Biochemist: The target is an acyl-CoA thioesterase from Halobacteriales.

Target sequence: MPEPFTHEIDVQFRDLDTRSHVNHVVYASYFEHAKERLYEEVLGVSLADSPTVVRSLNVEYRDSIPPDSTVTAELSPISVGKSSLTIDYELRVEGDVVATGQTVSVYLNEDGRPTAIPDDWRDALADYE

Starting binder sequence: SYYEAEYKYKLWRGDDGNYYAALGLKKDGKYRVRIFRVEFDYENNKANFYLLSSVAEYDSLFQ

Predicted structure:
Amino acid sequence: MPEPFTHEIDVQFRDLDTRSHVNHVVYASYFEHAKERLYEEVLGVSLADSPTVVRSLNVEYRDSIPPDSTVTAELSPISVGKSSLTIDYELRVEGDVVATGQTVSVYLNEDGRPTAIPDDWRDALADYE
Amino acid sequence: SYYEAEYKYKLWRGDDGNYYAALGLKKDGKYRVRIFRVEFDYENNKANFYLLSSVAEYDSLFQ
């Protein structure tokens, strides 16, 4: 039975647009924030130095995110393909969904070309698949 | 949650009229910057980010 990975993000003043709501691009940054925590806590690697590159990212905007709130990111399911890692995201504020999204990342070899995701990554992510 | 990382972002409209975003991550002296073309789908309240480039100067891009 797959488990979700969750992380809480405190909205920062710098995240807000001139109307005091979180900028649309920042939603994508919150996905990256939560993904960084997944990489560290589950894979034991830094996202900044990882062998994956995000190929695409999509966001569905459901509601605005107000100042001084806490965003709960839920990463579920996490799908491990041959060379691709697909993560589905849900962002909530006080239990209400404010956005959903997905990232597709590709695992690269030293030449920068797609290669098979190693078994240790596959094993580490199995509980979340 | 004790381990700190810097997350930076920028959204802009290019001279071609397209939207672009940069997402930057810096941790422990290492950094990664990605530049995307962004397509907004107002009918469905969605945005799609397509990778264009993975190499850019971290500080100069966000200054």

Structural biologist: All structures and binding outcomes here are computed predictions, not assay measurements.

Biochemist: For the binder variant with Y3Q and F36A, which way does predicted binding move?

Structural biologist: Sharply downward, with no reliable pose. The binder's Tyr3, in a loop, has no stable target contact, while its Phe36, on strand 3, rests against the target's Val54. Losing that ring may cost hydrophobic contact, though either mutation could disturb the fold. The starting binder remains the parent sequence.

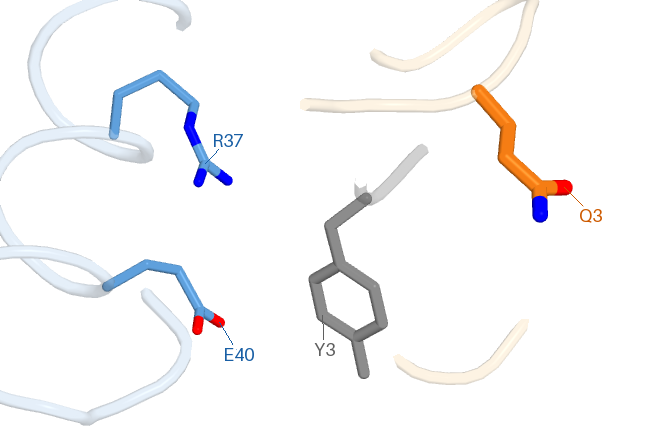
Y3Q laid onto the starting pose near target Arg37 and Glu40, with the old side chain gray, the new one orange and target residues blue. Throughout, dashed lines are the polar contacts of just the one model drawn; only those that persist from model to model count as bonds in the text.

Biochemist: Do K10W and N48S reduce the binder's predicted hold?

Structural biologist: No, it is about the same, so neither is kept. On strand 1, Trp10 only grazes the target's Val25, where lysine had no lasting contact. On strand 4, Ser48 turns a glancing contact into a hydrogen bond with the target's Asn58. Both positions seem peripheral.

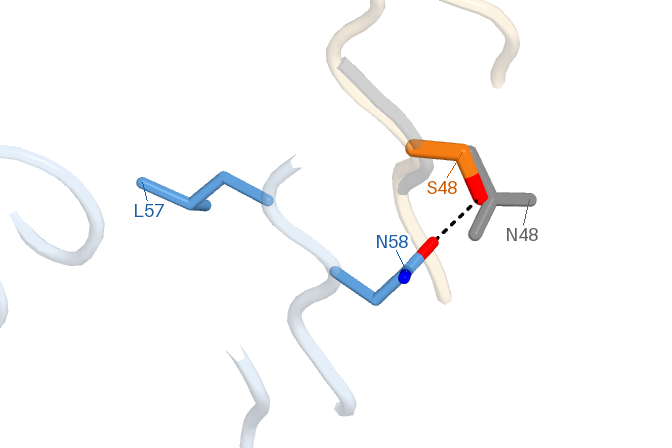
N48S beside target Leu57 and Asn58.

Biochemist: Should the variant with K8R and R34H bind worse than the parent sequence?

Structural biologist: No, it is predicted to bind far better and becomes the parent sequence. Arg34, on binder strand 3, only brushed the target's Val54; His34 lies against Val53 and Val54 and hydrogen-bonds to the latter's backbone. A compact ring may suit that nonpolar patch. The binder's Arg8 reaches the target's Arg14, which lysine did not, despite their like charges. Neither mutation can take sole credit.

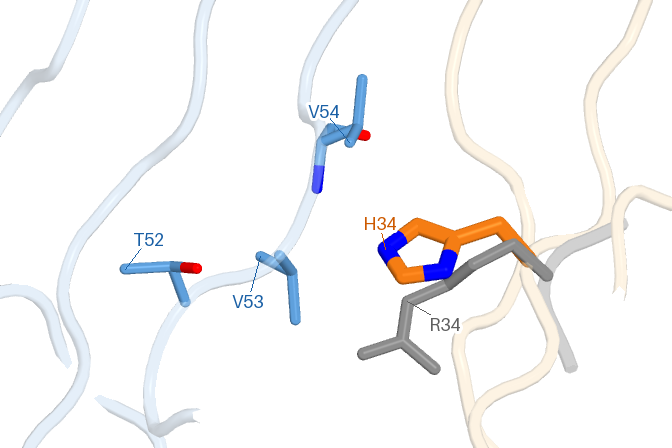
R34H beside target Thr52, Val53 and Val54.

Biochemist: Do A47M and F49L impair predicted binding?

Structural biologist: No, it is essentially intact, and the parent sequence stays. Both sit on binder strand 4, which pairs with a target strand through backbone hydrogen bonds, and those survive. Met47 touches the target's Tyr61 as alanine did. Leu49 keeps phenylalanine's contact with the target's Leu57 but misses Val25 and Ala28, so a smaller hydrophobe seems sufficient.

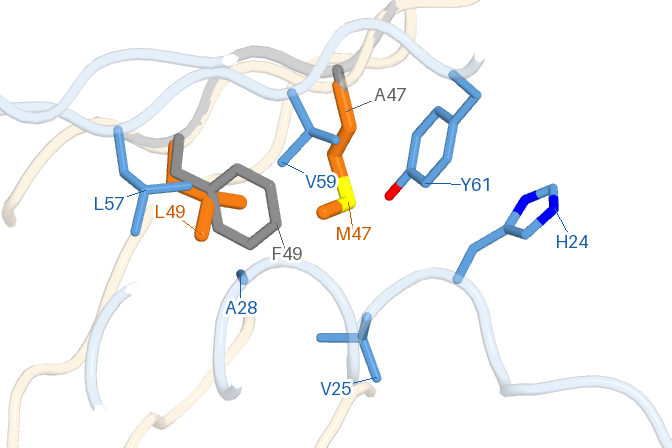
F49L and A47M near target Val25, Ala28, Leu57, Val59 and Tyr61.

Biochemist: True or false: with R8K and F49G, predicted binding falls below that of the parent sequence.

Structural biologist: True, far below, so both are dropped. The binder's Lys8 loses touch with the target's Arg14. Gly49 keeps the backbone pairing but gives up all packing against the target's Val25, Ala28 and Leu57. Glycine plausibly leaves a cavity and loosens the strand, though the reversion at position 8 may contribute.

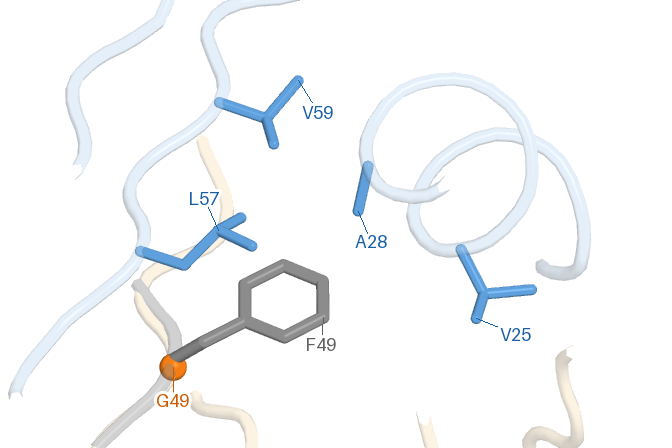
F49G near target Val25, Ala28, Leu57 and Val59.

Biochemist: Would swapping the parent sequence for the variant with N44D and A47Y improve predicted binding?

Structural biologist: No, it would be a large setback. Binder loop position 44 hardly meets the target's Glu60 either way, though aspartate brings a like charge near it. Tyr47 adds the target's His24 to alanine's Tyr61 contact, but the binder's Asn45 stops packing against Tyr61. The ring may crowd this end of the strand pairing.

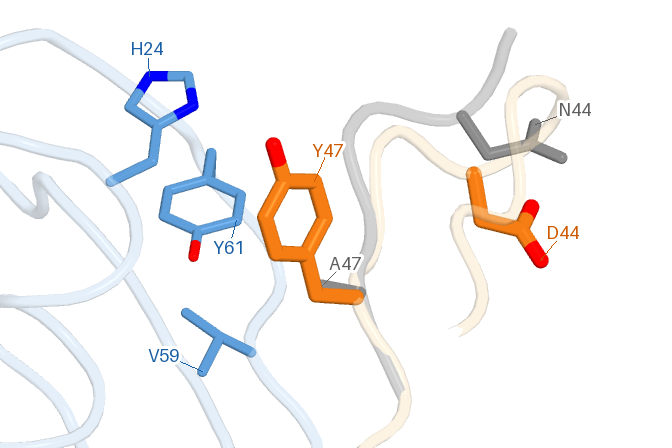
A47Y and N44D, with target His24, Val59 and Tyr61.

Biochemist: Which direction does the prediction take with L25Q and R32Y?

Structural biologist: Steeply downward. Leu25, on binder strand 2, nestles against the target's Glu36, Leu47 and Ala48; glutamine offers only a hydrogen bond to Glu36. Arg32, on strand 3, makes a salt bridge with the target's Glu32 and hydrogen-bonds to the backbone of Leu47 and Thr52. Tyrosine merely touches Ala48. Both the nonpolar packing and the polar network suffer, and either could matter.

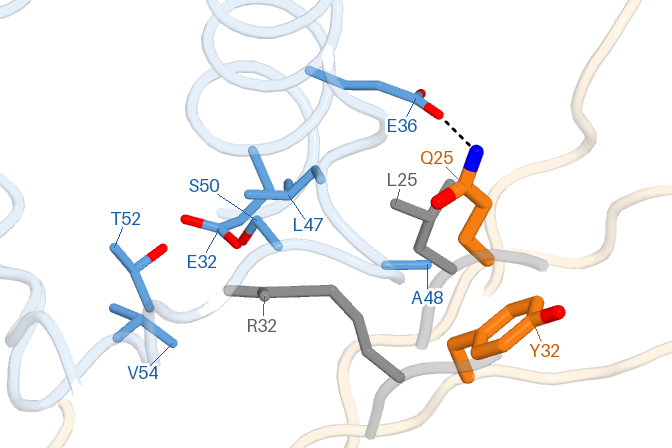
R32Y and L25Q near target Glu32, Glu36, Leu47, Ala48 and Thr52.

Biochemist: Is the modelled hold reduced by R32F and K46I?

Structural biologist: Yes, greatly. The binder's Phe32 retains packing against the target's Leu47 and Ala48 but cannot supply arginine's salt bridge or hydrogen bonds. Ile46, on strand 4, touches the target's Glu60 as lysine did, without the complementary charge. Both aromatic replacements at position 32 accompany losses, suggesting that arginine's polar end matters, although neither comes alone.

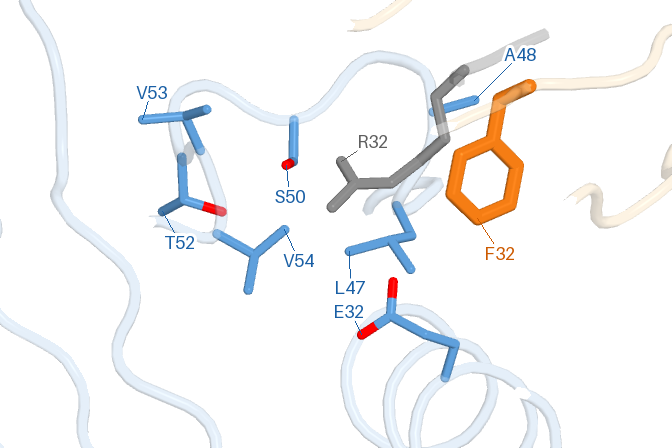
R32F near target Glu32, Leu47, Ala48 and Thr52.

Biochemist: Should we expect weaker binding from N45I with N48Y?

Structural biologist: Yes, far weaker than the parent sequence. On binder strand 4, Ile45 preserves asparagine's backbone pairing and packing with the target's Tyr61. Tyr48 leans on the target's Asn58, which asparagine only skimmed. These contacts do not explain the drop.

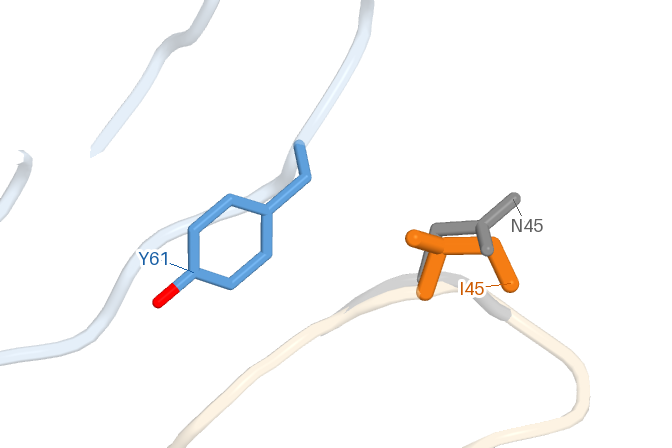
N45I beside target Tyr61.

Biochemist: Does combining A47W with F49L impair binding in the prediction?

Structural biologist: Yes, severely. The binder's Trp47 reaches the target's His24 and Val25 as well as Tyr61, while Leu49 again lets go of Val25 and Ala28. Leu49 was tolerated alongside Met47, so the difference points to tryptophan. As with tyrosine, a bulky, rigid ring probably fits poorly where flexible methionine can adapt, despite touching more of the target.

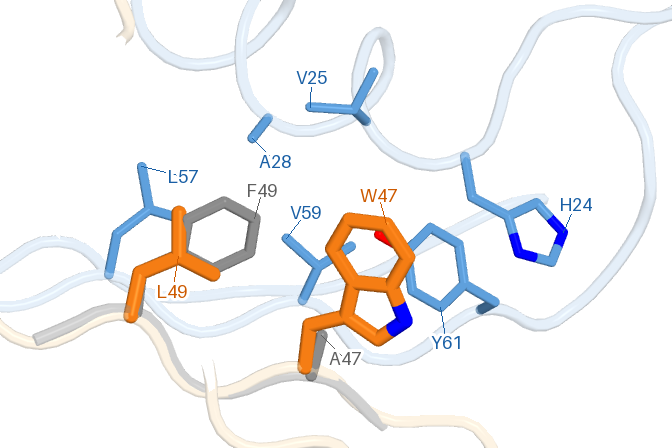
A47W and F49L near target His24, Val25, Ala28, Leu57 and Tyr61.

Biochemist: True or false: with A21F and K27N, the binder is expected to bind less well.

Structural biologist: True, much less well. Both are on binder strand 2. Lys27 forms salt bridges with Glu36 and Glu40 on a target helix, and neutral asparagine reduces them to hydrogen bonds. Phe21 presses on the target's Val25, which alanine scarcely reached, while the binder's Tyr9 loses that contact. Lost charge pairing, crowding or both could be responsible.

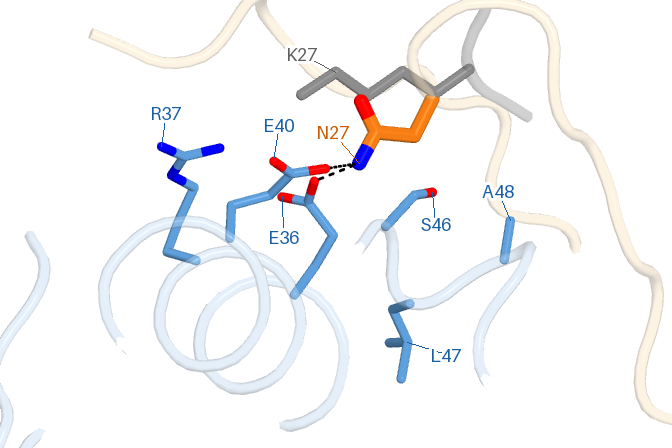
K27N near target Glu36, Arg37 and Glu40.

Biochemist: Would taking Y7I and L25H improve on the parent sequence?

Structural biologist: No, the prediction is a major setback. On binder strand 1, Ile7 still touches the target's His33 but lacks Tyr7's hydrogen bonds to Glu36 and Arg14. His25 keeps leucine's contacts with the target's Leu47 and Ala48 and trades Glu36 for Glu32. Like glutamine, it may be too polar for that site, though the lost ring at position 7 could matter too.

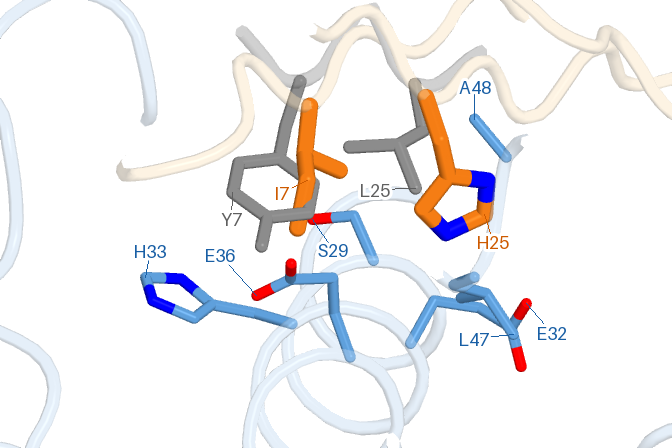
Y7I and L25H near target Glu32, His33, Glu36, Leu47 and Ala48.

Biochemist: For H34N with A47G, does predicted binding go up or down?

Structural biologist: Neither, appreciably, so the parent sequence stands. The binder's Asn34 still touches the target's Val54 but loses histidine's hydrogen bond and Val53 contact. Gly47 keeps its backbone bond to the target's Val59 while releasing Tyr61. Those lost contacts look dispensable, unless new hydrogen bonds from the binder's Tyr9 to the target's Asp15 compensate.

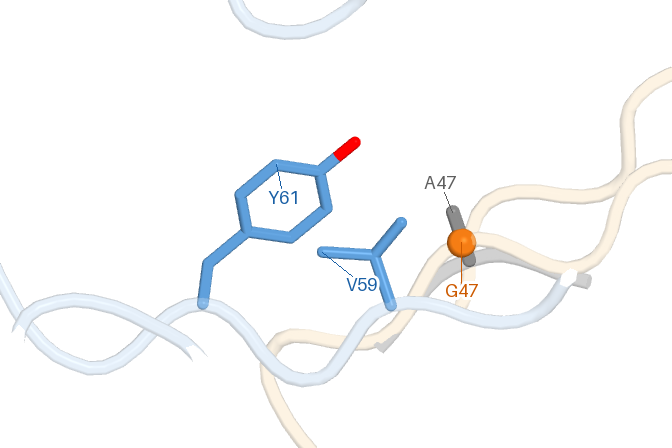
A47G beside target Val59 and Tyr61.

Biochemist: Do A5N and Y9I loosen the predicted hold?

Structural biologist: Yes, substantially. Tyr9, on binder strand 1, hydrogen-bonds to the backbone of the target's Arg14 and packs against Asn23, Val25 and Val26. Isoleucine keeps the valines and adds Ser29, but has no hydroxyl to offer. In a binder loop, Asn5 gains a hydrogen bond to the target's Glu36, which alanine hardly touched, yet the binder's Tyr7 and Lys27 lose their bonds to it. Asparagine may be displacing more useful partners.

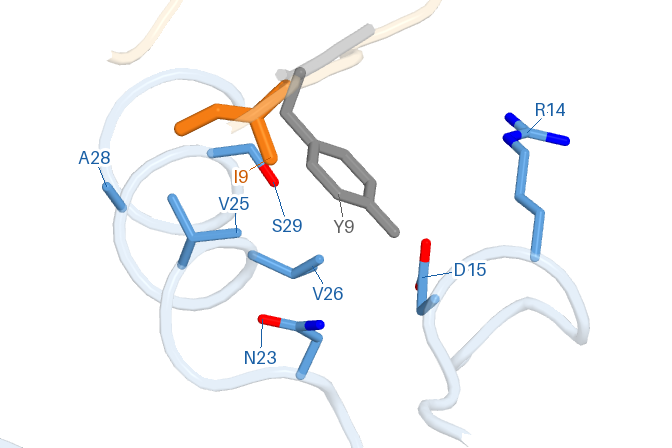
Y9I near target Arg14, Asn23, Val25, Val26 and Ser29.

Biochemist: Should the variant with Y7F and N45K bind worse than the parent sequence?

Structural biologist: No, it is predicted to bind better, and it becomes the parent sequence. The binder's Phe7 gives up tyrosine's hydrogen bonds but spreads its packing from the target's His33 to Glu32 and Glu36 along the helix. Lys45 pairs and packs with the target's Tyr61 just as asparagine did, and its charge may suit nearby Glu60. The contacts change more at position 7, but the credit cannot be separated.

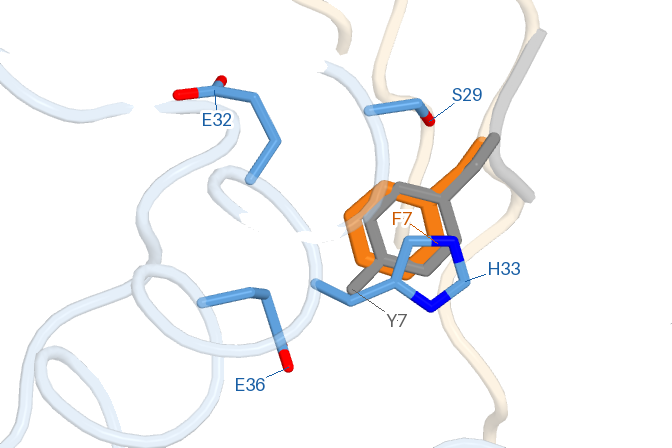
Y7F near target Ser29, Glu32, His33 and Glu36.

Biochemist: Do L23Q and K30E impair modelled binding?

Structural biologist: Yes, badly, and the pose shifts. Leu23, on binder strand 2, sits against the target's Ala28 and Ser29; glutamine instead hydrogen-bonds to Glu32. Lys30, on strand 3, packs against the target's Ala48 and Asp49 and forms a salt bridge with the latter, whereas glutamate holds no stable contact. Charge repulsion and lost nonpolar packing are both plausible causes.

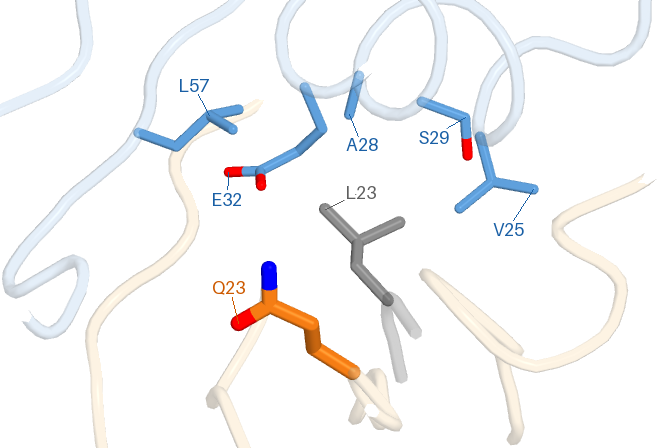
L23Q near target Ala28, Ser29 and Glu32.

Biochemist: True or false: with F7G and L23V, the binder is predicted to hold less well than the parent sequence.

Structural biologist: True, by a wide margin, and no dependable pose emerges. Glycine removes the binder's ring from the target's Glu32, His33 and Glu36, and valine has less reach than leucine toward Ala28 and Ser29. Both probably weaken the grip on this helix, but the new contacts are unknown.

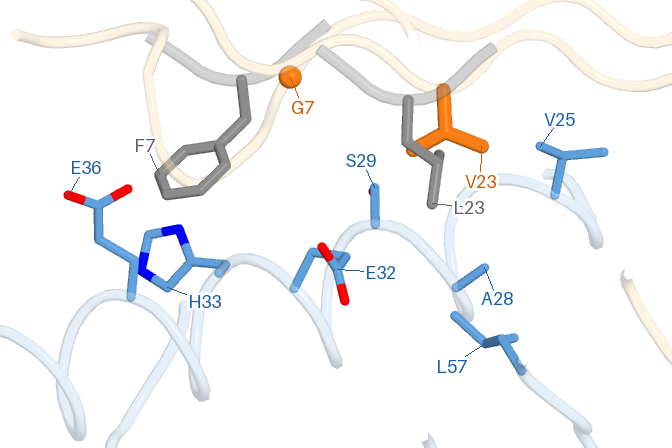
L23V and F7G near target Ala28, Ser29, Glu32, His33 and Glu36.

Biochemist: Would switching to the variant with F7Y and L23A improve predicted binding?

Structural biologist: No, it would be a large step back. The binder's Tyr7 keeps the target's Glu32 and His33 but loses Glu36, and Ala23 no longer reaches Ala28 or Ser29. The binder's Lys27 also swaps its Glu36 salt bridge for one with the target's Asp49. Earlier parent sequences accommodated Tyr7, so I suspect the missing leucine, without being able to isolate it.

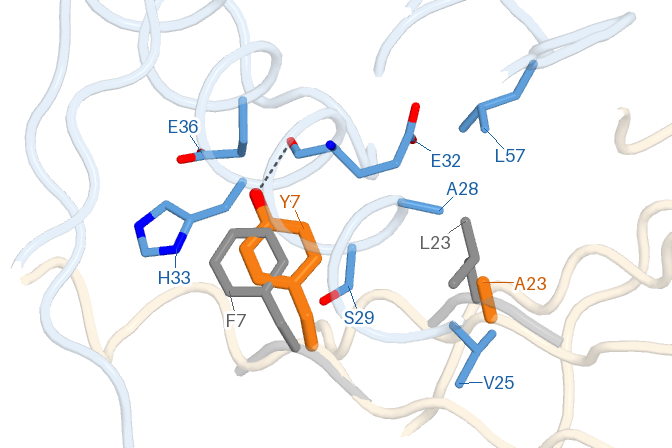
F7Y and L23A near target Ala28, Ser29, Glu32, His33 and Glu36.

Biochemist: Which design is best overall?

Structural biologist: The one carrying Y7F, K8R, R34H and N45K. It has a confidently modelled interface and is predicted to bind far better than the starting binder.

Final sequence: SYYEAEFRYKLWRGDDGNYYAALGLKKDGKYRVHIFRVEFDYENKKANFYLLSSVAEYDSLFQ

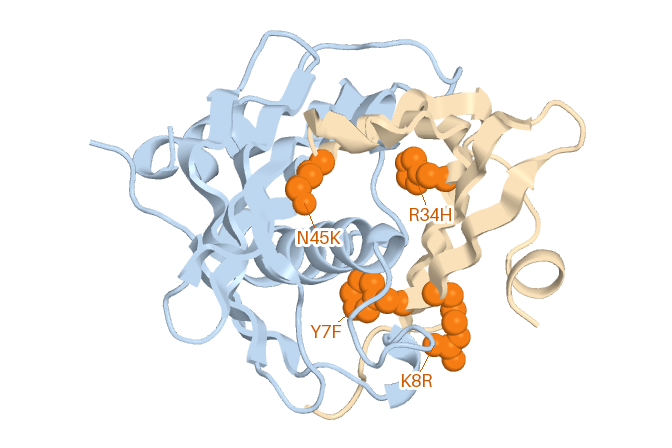
The final complex, with the target pale blue, the binder pale orange and side chains that differ from the start as orange spheres.

Biochemist: What does this target want from a binder?

Structural biologist: The predictions favor an edge strand whose positions 45, 47, 49 and 51 pair with the backbone of the target's Tyr61, Val59, Leu57 and Arg55. Binder position 47 suits a small or flexible side chain, and 49 a sizeable hydrophobe. Against the target's helices, they favor phenylalanine at 7, tyrosine at 9 and leucines at 23 and 25, with Phe36 and a compact residue at 34 beside the target's Val54. The binder's Lys27, Lys30 and Arg32 supply positive charge for the target's Glu36, Glu40, Asp49 and Glu32. Arg8 and Lys45 belong to the favored combination, though their individual roles are unclear.

Because the mutations come in pairs, most single-position preferences are inferences. The predictions argue against large rings at binder position 47, glycine at 7 or 49, shortened or polar replacements for those two leucines, and neutralizing or reversing the charges that form the salt bridges.